Side-chain changes in a minibinder for SKP1-like protein 17

The target is SKP1-like protein 17 from Arabidopsis thaliana.

Target sequence: MSSKKIVLTSSDDECFEIDEAVARKMQMVAHMIDDDCADKAIRLQNVTGKILAIIIEYCKKHVDDVEAKNEFVTWDAEFVKNIDMDTLFKLLDAADYLIVIGLKNLIAQAIADYTADKTVNEIRELFNIENDYTPEEEEELRKKNEWAFN

Starting binder sequence: MSLSLIMDIAIALLEKVRDNVSDPKSRKKVEQMIKKLKELKKSGPDSKVHIILVGVFKKAKEMRQ

All structures and binding outcomes described here are computed predictions, without experimental support.

The first mutant, F57I in helix 3 of the binder, scores far below the starting design. The phenylalanine rests against target residues T115, I123 and F127, whereas isoleucine reaches only I123. The smaller, branched side chain probably cannot cover the surface that the ring spans. The starting design remains the incumbent, the best design so far and the parent of the next mutant.

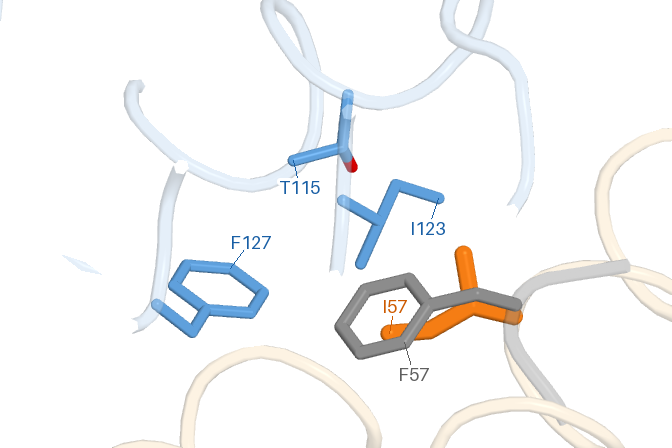
Binder change F57I, with the old side chain in gray, the new one in orange and target residues T115, I123 and F127 in blue. Each close-up shows one of several predicted models, with close polar atoms joined by dashes; the text goes by what most predictions agree on, which may be fewer bonds.

Predicted binding is reduced by L37W, in binder helix 2. Both side chains touch the target's W147, but in the mutant, binder L40 loses W147 and binder V56 loses target A148. The bulky indole may disturb its neighbors, at a cost that new polar contacts elsewhere do not repay. L37 stays.

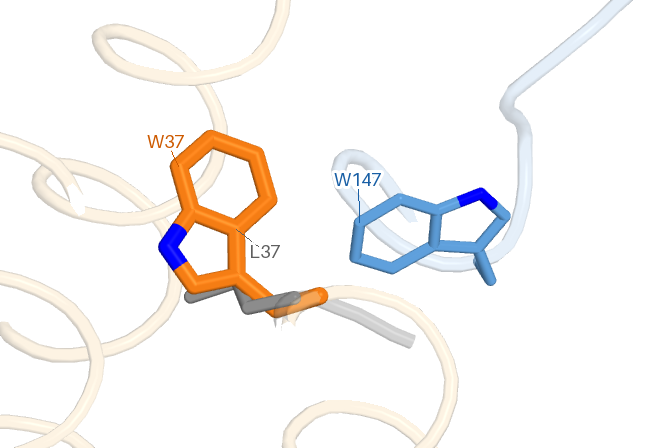
Binder change L37W beside target W147.

With V54E, in helix 3, predicted affinity increases slightly. Valine makes nonpolar contact with target V120, R124 and I129. Glutamate gives up I129, keeps V120 and forms a salt bridge with R124. It plausibly suits this mixed surface because its methylene groups can lie against the target's valine while its carboxylate meets the arginine. This mutant becomes the incumbent.

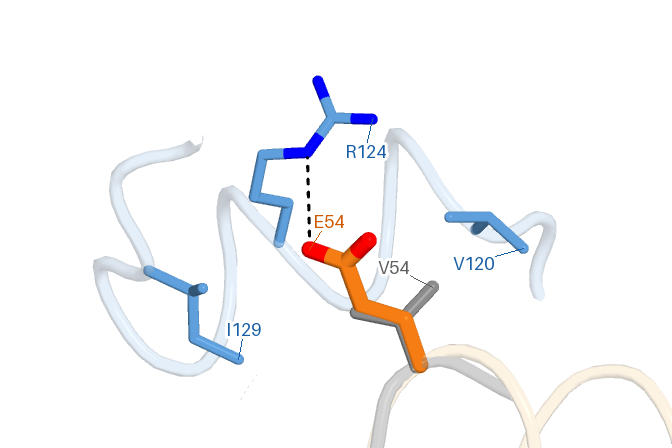
Binder change V54E with target V120, R124 and I129.

I51L, also in helix 3, scores slightly above the incumbent. Leucine sits among the same target residues as isoleucine: Y133, E138, L141 and F149. Moving the branch point may ease the fit or favor the helix, although the contacts themselves do not explain the gain. I51L is carried forward with V54E.

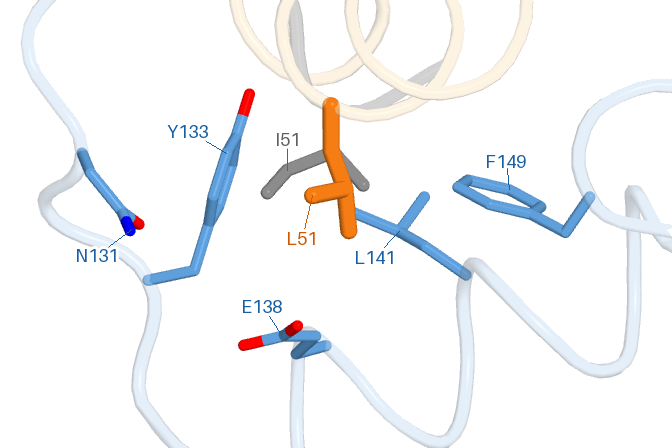
Binder change I51L among target Y133, E138, L141 and F149.

In helix 1, A12K is computed to be favorable. Alanine touches target A108 and Q109, and lysine keeps both while extending to N105. A long side chain with a charged tip seems well matched to this partly polar face of a target helix, covering more of it than a methyl group can. The incumbent now carries A12K/I51L/V54E.

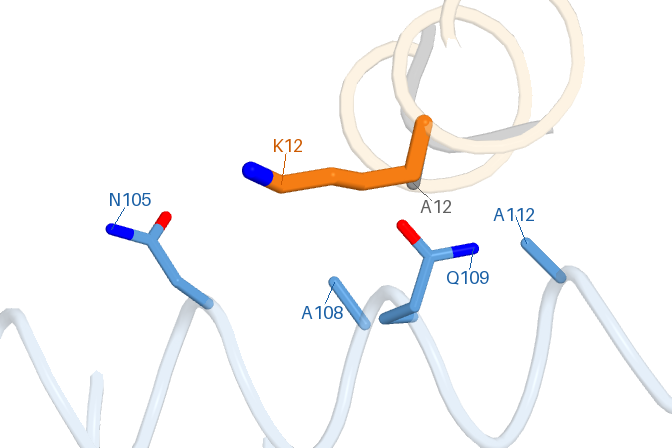
Binder change A12K with target N105, A108, Q109 and A112.

Predicted affinity decreases sharply with V56F, in helix 3. Valine fits against target W147 and A148, but phenylalanine retains only W147. Binder helix 1 suffers too: M1 and L13 lose target L92 and A112, respectively, and D8 loses its salt bridge to target K104. Such distant losses suggest that the ring is too large for the site and shifts the whole binder. V56 is retained.

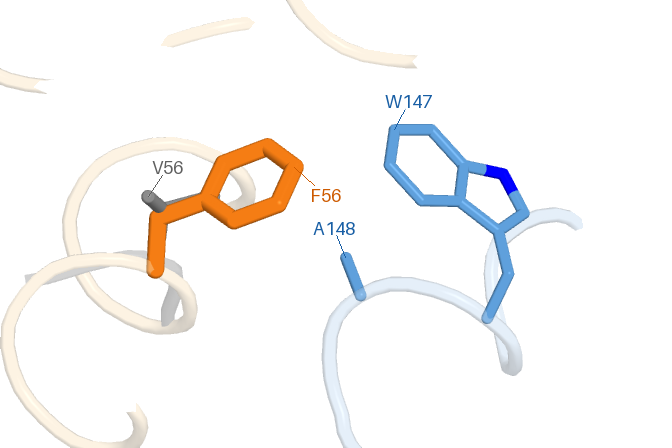
Binder change V56F beside target W147 and A148.

K59M, in helix 3, probably reduces predicted binding. Lysine lies against the target's terminal residue, N150, and donates a hydrogen bond to its backbone. Methionine spreads across target A148, F149 and N150 but cannot donate that bond. The polar interaction may be worth more than the added nonpolar contact, and the incumbent keeps K59.

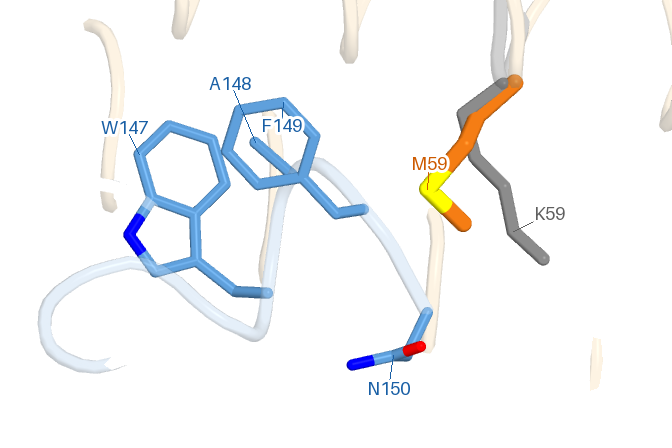
Binder change K59M near target A148, F149 and N150.

Predicted binding is essentially unchanged by K16N, in helix 1. Lysine's salt bridge with target D113 gives way to hydrogen bonds from asparagine to Q109 and D113, while contacts elsewhere are both gained and lost. A neutral polar group appears able to stand in for the positive charge. With no clear advantage, the change is not kept.

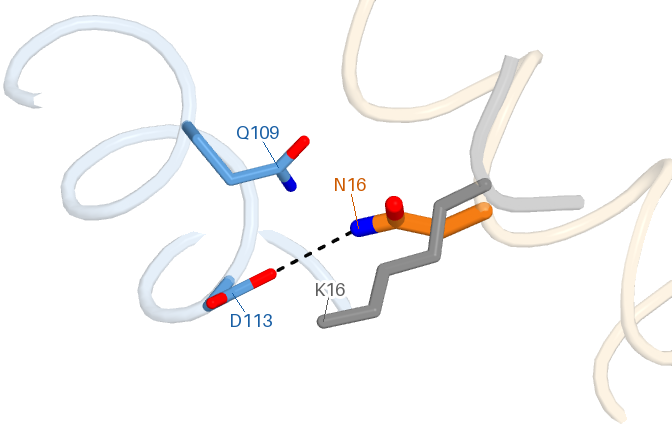
Binder change K16N with target Q109 and D113.

M1L, in the loop at the binder's N terminus, scores about level with the incumbent. Leucine meets the same hydrophobic target residues as methionine, namely F89, L92 and F127. This patch seems to accept either of these similarly sized nonpolar side chains. M1 remains in place.

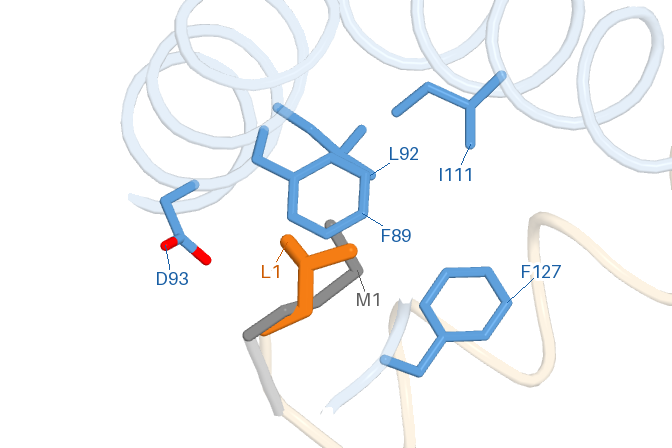
Binder change M1L among target F89, L92 and F127.

At the same position, M1H is computed to be unfavorable. Histidine still touches the target's F89 and F127 but loses L92. Since leucine is tolerated, the likely difficulty is that a polar, rigid imidazole matches this oily patch less well than an aliphatic chain does. The incumbent stands.

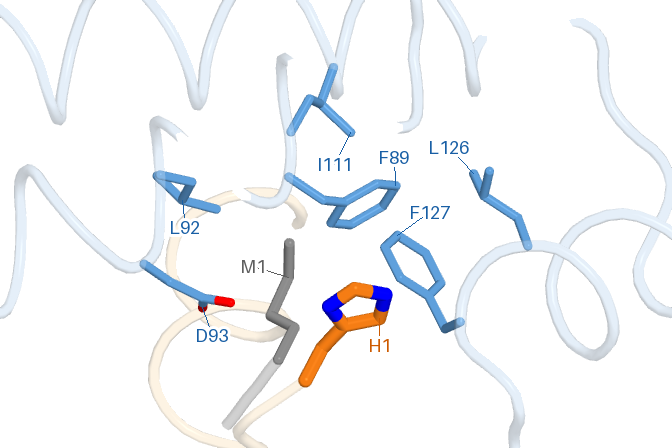
Binder change M1H among target F89, L92 and F127.

The helix 1 mutant K16E scores below the incumbent. Glutamate forms a hydrogen bond with target Q109, but it places a negative charge beside D113, where lysine makes a salt bridge. Binder K29 also loses its hydrogen bond to the backbone of target W147. Because neutral asparagine is tolerated here, repulsion is a better explanation than loss of the salt bridge alone. K16 stays.

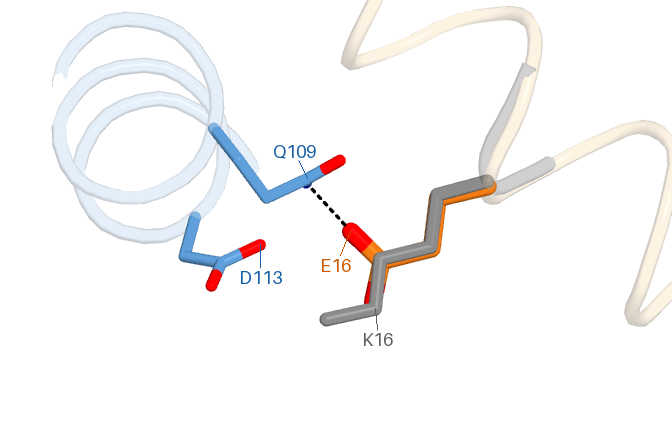
Binder change K16E with target Q109 and D113.

Predicted affinity decreases with E54D, in helix 3. In the current incumbent, the glutamate touches target V120 and R124, pairs with the charge of R124 and also accepts a hydrogen bond from N131. Aspartate keeps V120 and the salt bridge but loses the bond to N131, and binder S47 and K48 lose their backbone hydrogen bonds to target Y133. Charge alone seems insufficient when the side chain is a methylene shorter. The change is discarded.

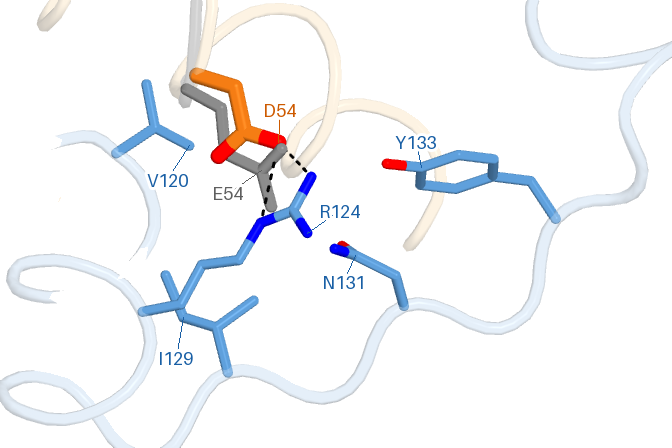
Binder change E54D with target V120, R124, N131 and Y133.

E54N also scores below the incumbent. Asparagine stays against target R124, but without the salt bridge, the contact with V120 or the hydrogen bond to N131. Helix 1 of the binder sheds some contacts as well. Taken together, the variants suggest that glutamate benefits from combining reach with charge, while valine comes close through nonpolar contact. E54 is retained.

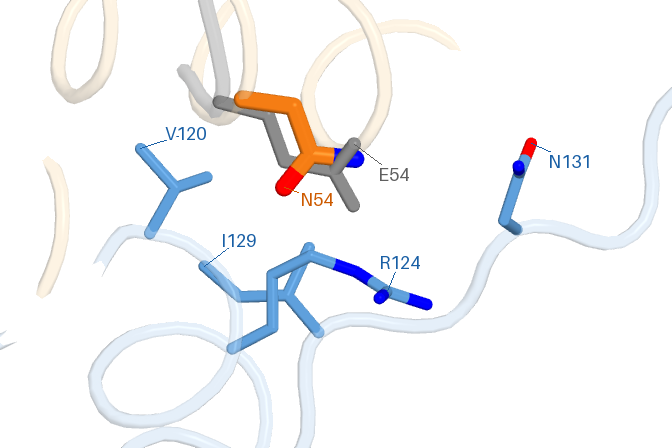
Binder change E54N with target V120, R124, I129 and N131.

Near the start of helix 3, K48F reduces predicted binding. Like lysine, phenylalanine lies against target Y133 and L141, and the backbone hydrogen bond to Y133 persists. Farther away, binder L13 loses target A112 and binder E54 gains target I129. These contacts offer no clear reason for the decline, and the change is dropped.

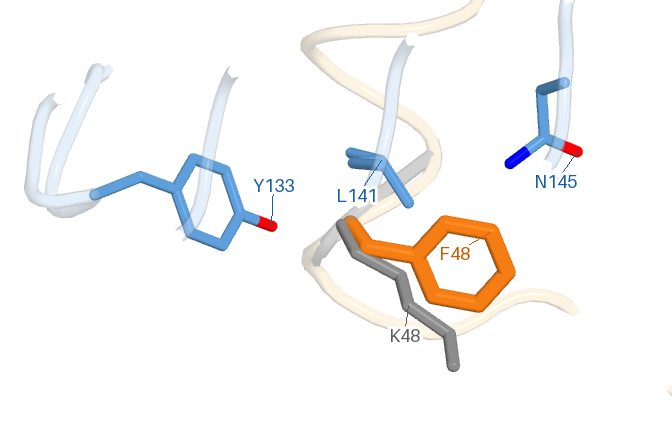
Binder change K48F near target Y133, L141 and N145.

K48E leaves predicted binding about the same. Glutamate keeps the backbone hydrogen bond to target Y133 and the contact with L141, trading its other contact with Y133 for a salt bridge to target K144. Binder L13 again loses target A112, so that loss alone is unlikely to explain K48F. The position may prefer a flexible, polar side chain of either charge. The incumbent keeps K48.

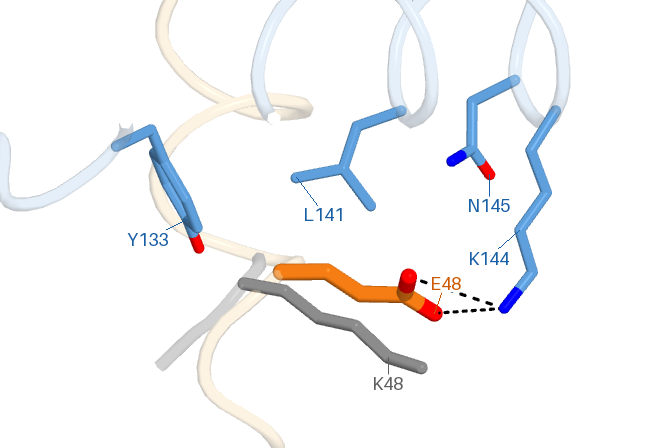
Binder change K48E near target Y133, L141, K144 and N145.

I9F, in helix 1, is computed to be strongly unfavorable. Isoleucine nestles among target L92, A108, I111, A112 and F127. The mutant cannot be placed reliably on the target, so its contacts are unknown. A reasonable inference is that this closely fitted hydrophobic site has no room for a phenyl ring. I9 stays.

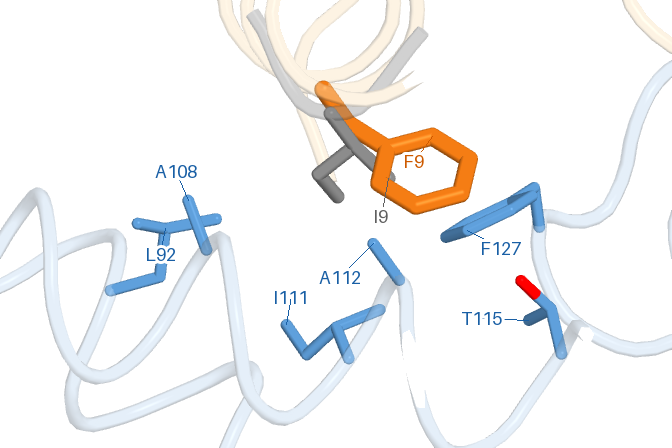
Binder change I9F with target L92, A108, I111, A112 and F127.

R64V, near the end of helix 3, scores far below the incumbent. Arginine leans on target A116 and donates a hydrogen bond to its backbone, whereas valine makes no lasting contact with the target. Binder K61 gains hydrogen bonds to the target backbone at A116 and K118, but binder M1 loses F127 and binder L13 loses A112 and A116. The long arginine may secure this edge of the interface and help keep helix 1 seated. The change is not kept.

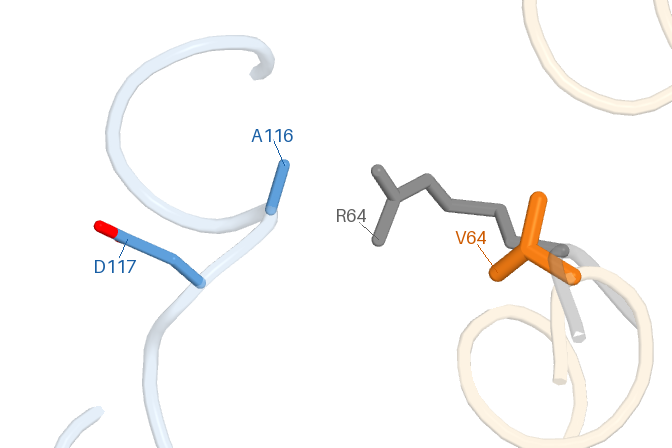
Binder change R64V beside target A116 and D117.

The best design overall is A12K/I51L/V54E. Its predicted binding is greatly improved over that of the starting design, and its interface is modelled with confidence.

Final binder sequence: MSLSLIMDIAIKLLEKVRDNVSDPKSRKKVEQMIKKLKELKKSGPDSKVHLILEGVFKKAKEMRQ

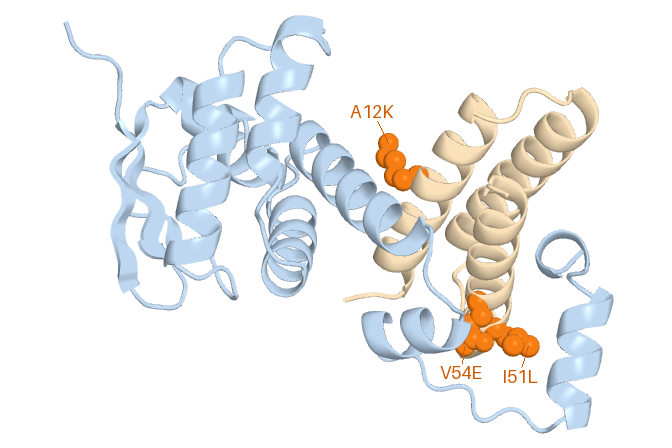
The whole final complex, with the target in pale blue, the binder in pale orange and the side chains that differ from the start as orange spheres.

Against this target, the predictions favor closely fitted hydrophobic side chains on binder helices 1 and 3. These are isoleucine at 9 for the site lined by target L92, I111 and F127, phenylalanine at 57 across T115, I123 and F127, and a compact valine at 56 against W147 and A148. Leucine is slightly preferred to isoleucine at binder position 51, and either methionine or leucine serves at position 1.

Around these contacts, the predictions favor long polar side chains on the binder: lysine at 12 reaching target N105, glutamate at 54 pairing with R124, arginine at 64 bonding to the backbone of A116, and probably lysine at 59 for N150. Binder position 16 accepts lysine or asparagine, and position 48 accepts lysine or glutamate. They disfavor aromatic replacements at binder positions 9, 37, 48 and 56, histidine at 1, short polar residues at 54, smaller branched residues at 57 and 64, and a negative charge at 16 facing the target's D113.